A nanobody against 5-hydroxyisourate hydrolase

The surface we are looking at spreads over strands, loops and a stretch of helix on 5-hydroxyisourate hydrolase from Pezizomycotina fungi. The binder covering it is a nanobody of 115 residues. Structures and outcomes alike are computed, not measured: each change in binding reflects how a prediction model judges that variant's interface.

Here is the target: MSSNPPAKPPITCHVLDTTIGRPAANIPVTLTLYPSSSSSSTTSSSNLSFTATTNTDGRVTSWTPSTPFSSTTLAEAFAQAGDQRYALTFDTEAYFGERGIATFFPEVEVKFVVREGGKGEHYHVPVLLGPFGYTTYRGS

And here is the starting nanobody: EVQLVESGGGLVQAGESLRLSCAASGSKYRIYTMGWYRQPPGKQREGVAAITFRGILYYAESVKGRFAISKANAKNTVYLQMNSLRPEDTAVYYCKVIYLGQEYWGQGTQVTVSS

The two are predicted to dock like this:
């Protein structure tokens, strides 16, 4: 199906390690989609979750569904109607710990909203990461 | 590497209870998800129950109300309380964890429910 190149996921992220000025590879990342706060649905739903690790360029460019007992893909979840609340969670303790560096942050979590009118856009979330400070923004 | 040690399986009669446990060792960092899958005789492995590090619980519809999953975080141990057991619950039960983006599986423990 996805021949070349594969379809880009609607949400991506990138991590730069500011202590070395290089991409932060091999960070475990979880993307969470929270249940809709809209009252029209009677489905009591749990969070949807998706996992990945950053590649050698410090990027997540594809996601694996990780909601227990569900195979809903990010593309399917993103296509659902309504505003959506997401969180990206970076396991920064694992990253710095593997490098012998203590960090103030057991994790870094970036929450954001995808509005119904913005479903045609791509959402990229860069993180400039240090052990005692980080910066994030909506990138391109 | 994470190593999983499962215990608590056995032979019981329908209507009785069992409690499975799974202890994870070798992890330096948080374990994202711990849970249970089962493989009935001649069938594919299926999910039973799971708990995330934030305490969110998941259950297969067939076990809701009968099974309860819990976790002792200080021990990295997950428990599955199985009440009102039925012959169709007969299976090998496997512990599974997700740790640093990787899946780890236990050796499995046999649960046999006779009618």
């Amino acid at each position: 199906m996805s021949s070349n190149p594969p379809a880009k996921p609607p949400i991506t992220c990138h991590v730069l390690d500011t202590t070395i000025g290089r991409p932060a590879a091999n960070i475990p990342v979880t993307l969470t989609l929270y249940p809709s706060s809209s009252s029209s649905s009677t489905t009591s739903s749990s969070n949807l979750s998706f996992t990945a690790t950053t590649n050698t360029d410090g990027r997540v460019t594809s996601w694996t569904p990780s909601t227990p007992f569900s195979s809903t893909t990010l593309a399917e979840a993103f296509a659902q109607a309504g505003d959506q609340r997401y969180a990206l969670t970076f396991d920064t303790e694992a990253y710095f710990g593997e490098r012998g560096i203590a960090t103030f942050f057991p994790e870094v979590e970036v929450k954001f909203v995808v509005r119904e009118g913005g479903k045609g856009e791509h959402y990229h979330v860069p993180v400039l990461l240090g052990p005692f400070g980080y910066t994030t923004y909506r990138g391109s | 590497e994470v190593q999983l040690v499962e215990s608590g399986g056995g032979l019981v009669q329908a209507g009785e209870s069992l409690r499975l446990s799974c202890a994870a060792s070798g992890s330096k960092y948080r374990i994202y998800t711990m849970g249970w899958y089962r493989q009935p005789p001649g069938k594919q492995r299926e999910g039973v129950a799971a708990i995330t590090f934030r305490g969110i619980l998941y259950y297969a519809e067939s076990v809701k109300g009968r099974f309860a999953i819990s976790k002792a975080n200080a021990k990295n141990t997950v428990y599955l309380q199985m009440n009102s057991l039925r012959p169709e619950d007969t299976a090998v039960y496997y512990c599974k964890v997700i740790y640093l983006g990787q899946e780890y599986w236990g050796q499995g423990t046999q649960v046999t429910v006779s009618s």

Numbering runs straight along each chain, with no antibody scheme. At each step, a script makes replacements in the best design so far, which we call the parent sequence.

Step 1. We begin in CDR1 with Y29F. The binder's tyrosine lies against target A94, G97 and E98 and hydrogen-bonds to the backbone of E98. Put simply, Y29F is predicted to make this binder stick about as tightly as before. Phenylalanine keeps A94 and E98 but gives up G97 and the hydrogen bond, which suggests that the ring matters more than its hydroxyl in this design. The parent sequence stays.

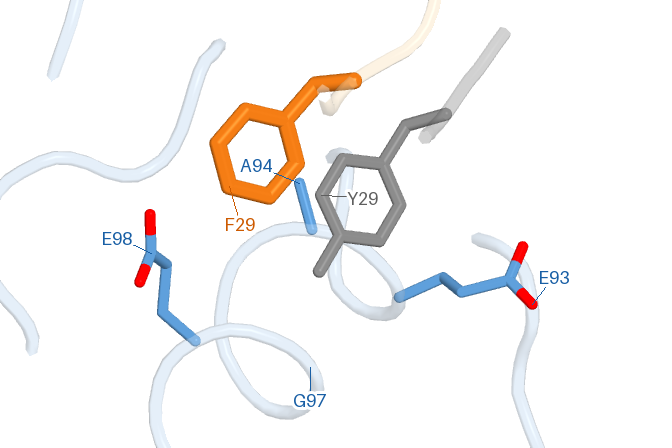
Y29F beside target E93, A94, G97 and E98, with the old side chain gray, the new one orange and the target's residues blue, as in all the close-ups. Only one of the repeated predictions is pictured each time, with dashes for its possible hydrogen bonds; the text goes by what most predictions agree on, which may be fewer bonds.

Step 2. Next is T33Y, also in CDR1, where the threonine only grazes target P68. The predicted consequence is that binding worsens greatly. The model cannot place this variant with confidence, so we have no new contacts to read. Perhaps there is no room for a large ring here. We keep T33.

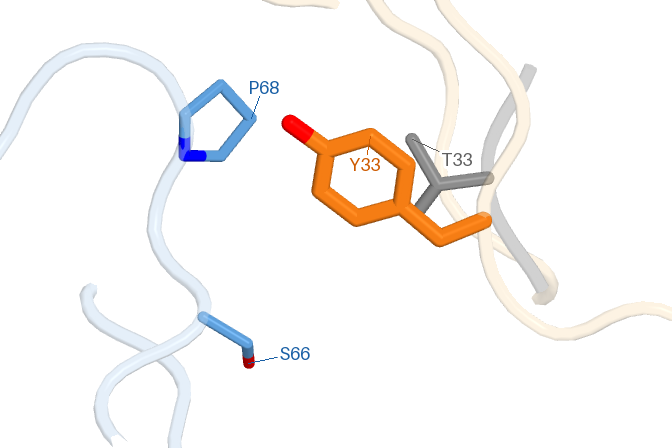
T33Y with target S66 and P68.

Step 3. R30N replaces a CDR1 arginine that forms a salt bridge with target E107. What this does to predicted binding, relative to the parent sequence, is reduce it. No reliable pose emerges. Asparagine is shorter and uncharged, so the likely cost is the pairing with the glutamate. R30 stays.

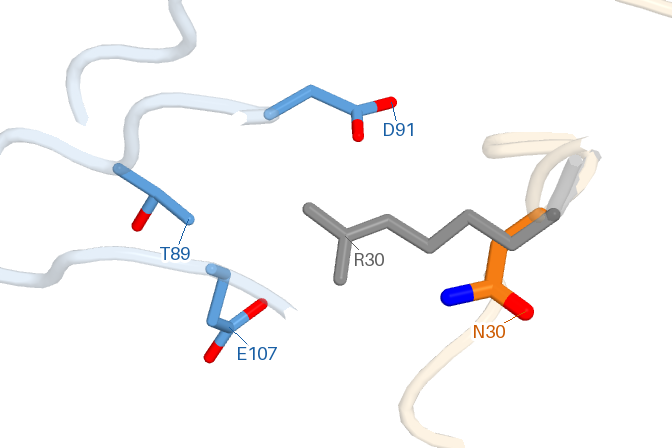
R30N, overlaid on the parent's pose, with target T89, D91 and E107.

Step 4. In CDR2, F53Y adds a hydroxyl to a ring that just brushes target E107. The variant is modelled to engage the target far more strongly than the parent sequence does. The tyrosine now hydrogen-bonds to E107. A carboxylate has little to gain from a bare ring but readily accepts a hydrogen bond, which probably explains the gain. F53Y is carried forward.

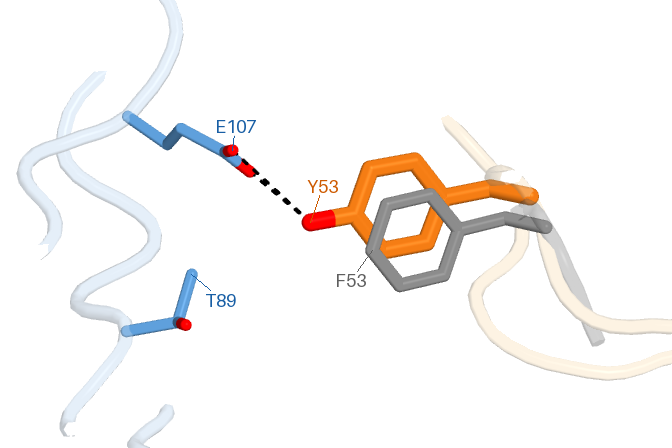
F53Y with target T89 and E107.

Step 5. Now we take Y29E/Y53Q/R54S/Y58F. In this parent sequence, Y29 covers target E93, A94, G97 and E98, hydrogen-bonding to the last two. In CDR2, Y53 bonds to E107, R54 forms salt bridges with E107 and E109, and Y58 rests on P68 and F69. Predicted affinity goes sharply down, and the placement becomes uncertain. Adding a negative charge and removing a positive one plausibly clashes with this acidic surface, though we cannot single out a replacement. None is kept.

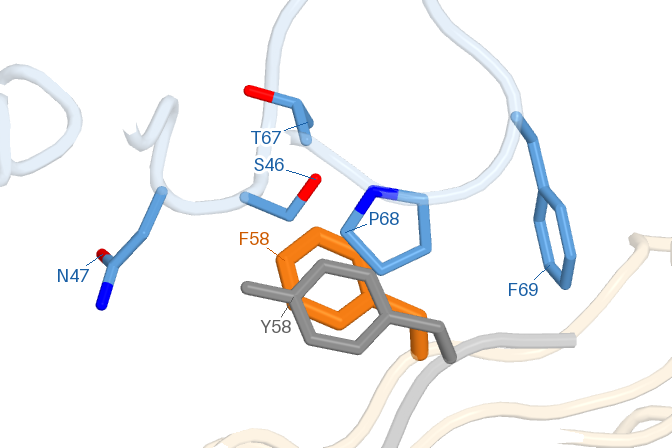
The Y58F replacement with target S46, N47, T67, P68 and F69.

Step 6. Y29L puts a branched aliphatic side chain where tyrosine covers the target helix at E93, A94, G97 and E98. Simply put, the binder is expected to stick far less tightly. Leucine reaches only A94, and the neighboring R30 loses its packing against target E107. Since phenylalanine was tolerated in the starting design, I infer that this position wants a broad, flat ring. Y29 stays.

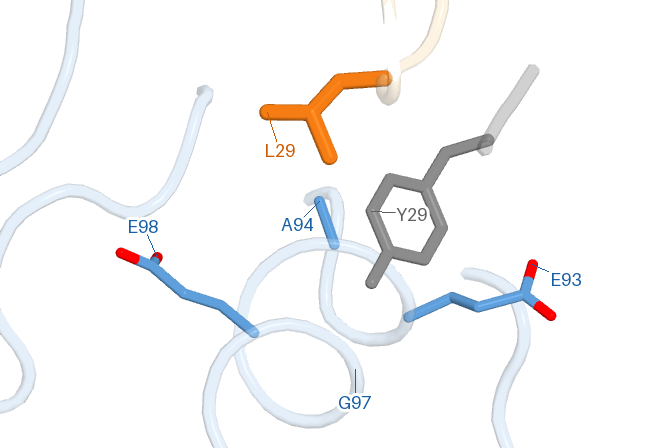
Y29L with target E93, A94, G97 and E98.

Step 7. Y58S removes the CDR2 ring that rests on target P68 and F69. Here the prediction is that binding worsens a great deal. Yet serine still touches both residues, and binder R30 even gains a salt bridge to target D91, so the contacts alone do not explain the drop. Serine may simply bury too little of that nonpolar patch. We keep Y58.

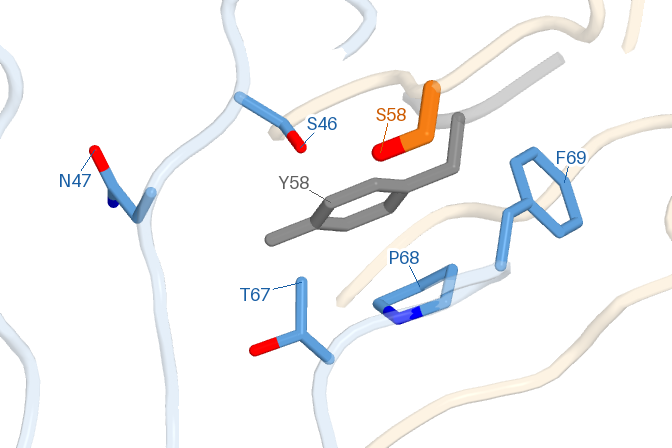
Y58S with target S46, N47, T67, P68 and F69.

Step 8. K28R/A50V/G101L/Q102K touches all three CDRs. K28 has only a glancing contact with target E98, A50 sits against P68, and the CDR3 residues G101 and Q102 make no lasting contact. The effect on computed binding is a large improvement.

R28 forms a salt bridge with E98 and a hydrogen bond to the backbone of G97. V50 meets both P68 and F69, L101 settles onto P28, T51 and A52, and K102 stays off the target. Elsewhere, binder R30 pairs with D91, while Y32 leaves target T30 to lie against P28 and hydrogen-bond to D91. Better charge pairing and more buried nonpolar surface could both contribute, but we cannot divide the credit. The whole set enters the parent sequence.

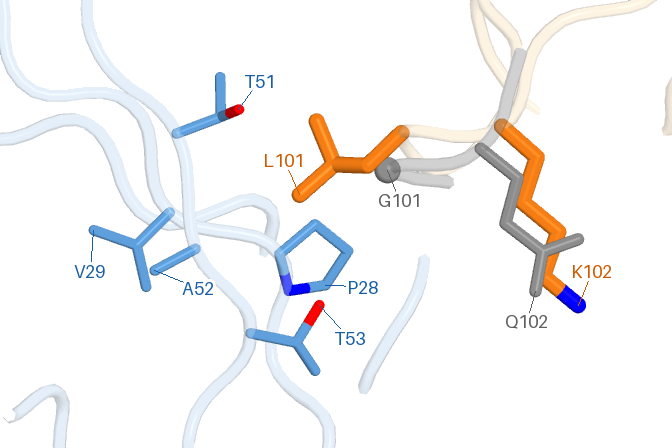
The G101L/Q102K replacements with target P28, V29, T51, A52 and T53.

Step 9. I98D puts a charge at a position in the binder's CDR3 where isoleucine has no consistent contact with the target. This variant is predicted to engage the target more strongly than the parent sequence does. The aspartate makes no consistent contact either, so the interface offers no explanation. An effect on the loop's shape is possible, but that is a guess. I98D is carried forward.

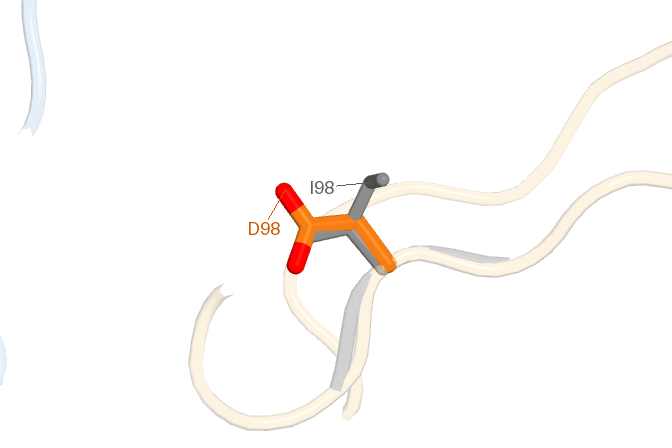
I98D, with no target residue close enough to be drawn.

Step 10. Y59R changes a CDR2 tyrosine that only skims target F69. Predicted affinity comes out essentially flat. Arginine skims F69 in much the same way, so this position probably lies at the rim, where the side chain counts for little. The parent sequence is unchanged.

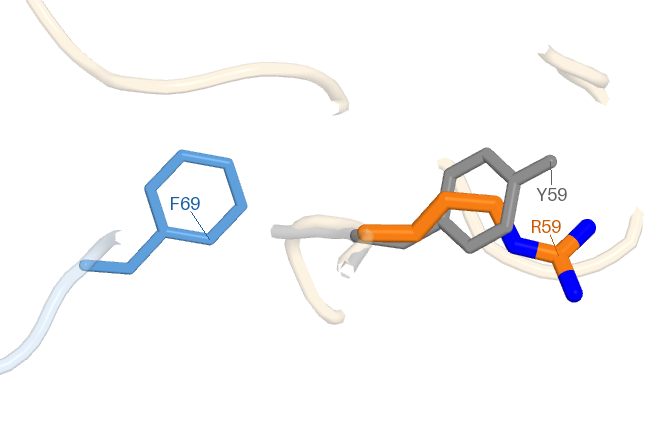
Y59R with target F69.

Step 11. We return to CDR1 for R30Y. By now the arginine forms salt bridges with target D91, E93 and E107 and a hydrogen bond to the backbone of P106. In short, the model has this binder sticking far less tightly, and it finds no convincing pose. Tyrosine, like asparagine earlier, is neutral, so this cluster of carboxylates appears to need a positive charge. We keep R30.

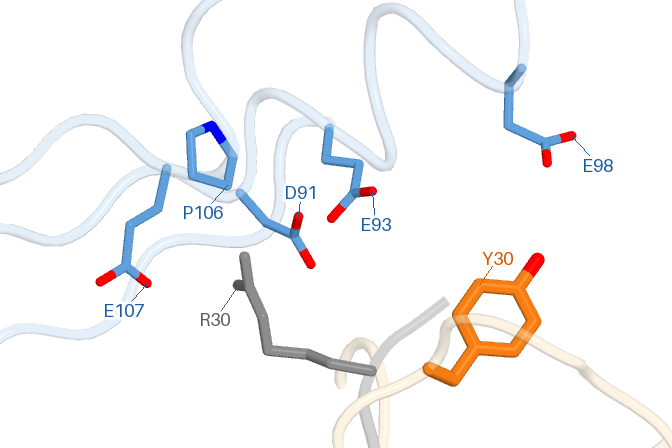
R30Y, overlaid on the parent's pose, with target D91, E93, E98, P106 and E107.

Step 12. R28T/V50A/R54G/L101G shortens every side chain it changes. R28 holds target G97 and E98, V50 meets P68 and F69, R54 pairs with E107 and E109, and L101 covers P28, T51 and A52. The computed consequence is much worse binding.

The nanobody shifts on the target. T28 and G54 lose contact, and G101 merely brushes T51 and T64, although A50 still meets P68 and F69. Binder Y29 loses G97 and its bond to the E98 backbone, and Y32 comes off P28. The lost salt bridges and leucine packing are plausible causes, but this variant cannot separate them. The parent sequence stands.

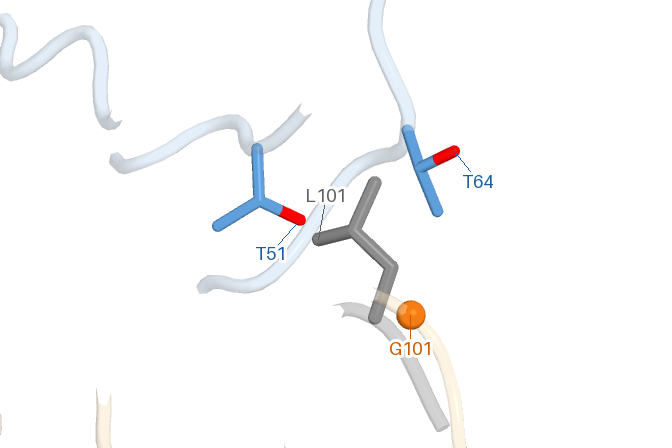
The L101G replacement with target T51 and T64, the old binder overlaid on the new pose.

Step 13. Y53S keeps a hydroxyl but removes the ring, at a position where tyrosine both leans on target E107 and hydrogen-bonds to it. What this does to modelled binding is reduce it steeply. Serine makes no lasting contact, and binder R28 and R30 lose their backbone hydrogen bonds to G97 and P106. Together with step 4, this suggests that the hydroxyl helps when a ring holds it out to the glutamate. Y53 stays.

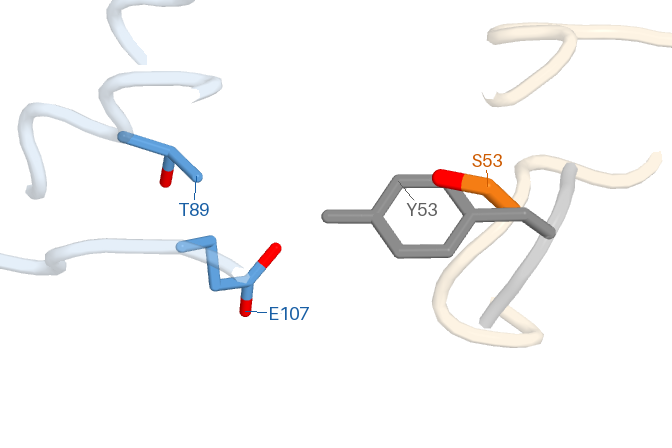
Y53S with target T89 and E107.

Step 14. Now consider Y29F/Y32N/Y58I/L101I. Y29 lies along the target helix, Y32 rests against P28 and D91 and hydrogen-bonds to D91, Y58 covers P68 and F69, and L101 covers P28, T51 and A52. The variant is expected to engage the target far less strongly than the parent sequence, and its position is left unresolved. Y29F alone made little difference, so I suspect the other replacements, although that test used an earlier parent sequence. None is carried forward.

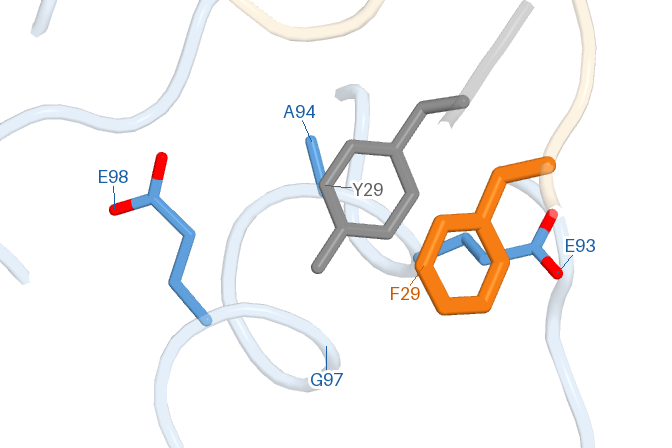
The Y29F replacement with target E93, A94, G97 and E98.

Step 15. Y58K puts a flexible, positively charged side chain where tyrosine lies over target P68 and F69. Predicted affinity falls a long way, with no trustworthy pose to inspect. Much of this site is acidic, but proline and phenylalanine offer lysine no charged partner. As with serine, losing the ring is the likely problem. We keep Y58.

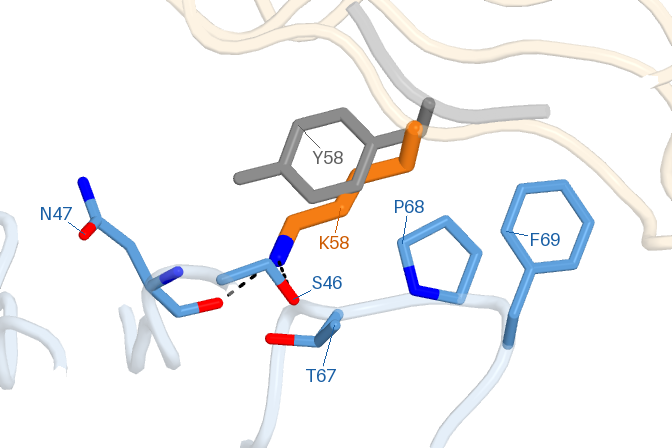
Y58K with target S46, N47, T67, P68 and F69.

Step 16. Y29R/Y32D/Y58N/L101T brings in polar side chains throughout. The old residues contact, respectively, the target helix, P28 and D91, P68 and F69, and the patch of P28, T51 and A52. Put plainly, the binder is predicted to stick far less tightly, and the model settles on no dependable pose. Much of the packing surface is removed, and D32 might repel target D91, though the individual effects are unknown. The parent sequence stays.

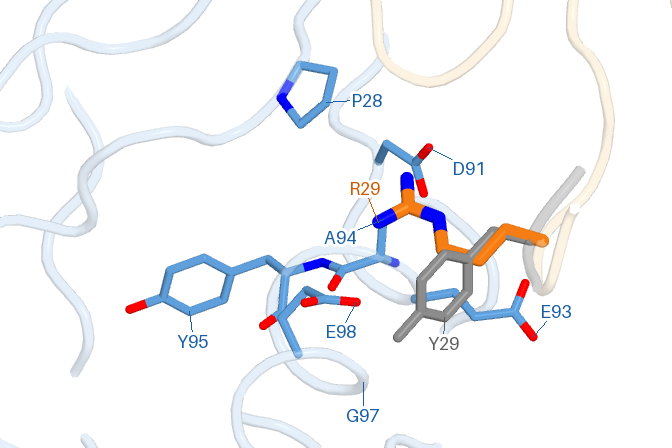
The Y29R replacement, overlaid on the parent's pose, with target P28, D91, E93, A94, Y95, G97 and E98.

Step 17. R28V/V50L/R54F/I56A brings in nonpolar side chains. R28 holds target G97 and E98, V50 meets P68 and F69, R54 pairs with E107 and E109, and I56 in CDR2 just grazes N47. In the prediction, binding worsens greatly, and the complex cannot be modelled with confidence. As in step 12, the arginines at 28 and 54 are gone, which would leave their glutamates unpaired, but the other replacements may matter too. We keep none of them.

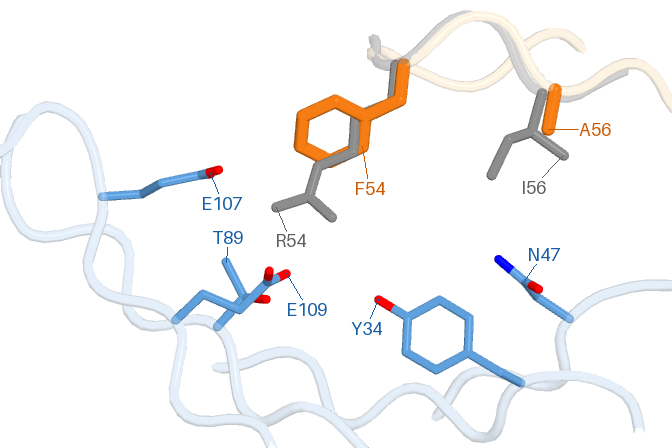
The R54F/I56A replacements, overlaid on the parent's pose, with target Y34, N47, T89, E107 and E109.

The best design overall is therefore the one from step 9, which carries K28R/A50V/F53Y/I98D/G101L/Q102K. It is predicted to bind far better than the starting nanobody, and its interface is modelled with confidence.

Here is its sequence: EVQLVESGGGLVQAGESLRLSCAASGSRYRIYTMGWYRQPPGKQREGVAVITYRGILYYAESVKGRFAISKANAKNTVYLQMNSLRPEDTAVYYCKVDYLLKEYWGQGTQVTVSS

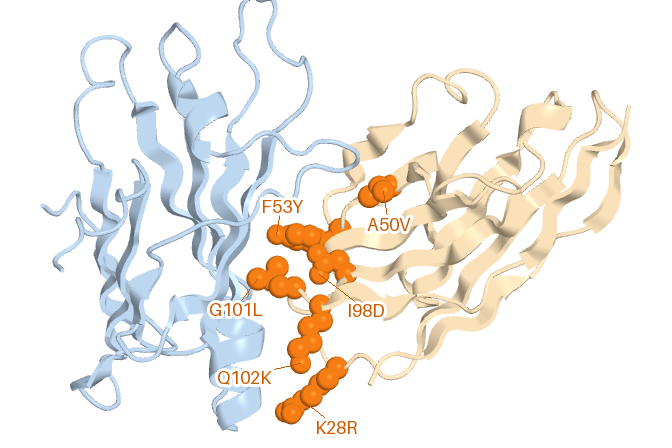
The whole final complex, with the target pale blue, the binder pale orange and the side chains that differ from the start as orange spheres.

So what does this target want from a binder? On its acidic side, the predictions favor long, positively charged side chains: binder R30 among target D91, E93 and E107, R28 at E98, and R54 at E107 and E109. The case for R30 is the most direct, because the other arginines change only alongside other replacements.

They also favor aromatic rings: at binder position 29 along the helix, at 58 over P68 and F69, and at 53, where tyrosine's hydroxyl reaches E107. Binder Y32 against P28 and D91, L101 on P28, T51 and A52, and V50 and framework Y37 by F69 complete the interface, though none is tested alone. Aspartate is preferred to isoleucine at binder position 98, for reasons the contacts do not show, and position 59 accepts either tyrosine or arginine.

Finally, the predictions argue against neutral residues at 30, a bulky ring at 33, and giving up the rings at 29, 53 or 58. They favor positive charge where a target carboxylate can meet it, and broad packing surfaces over the nonpolar patches.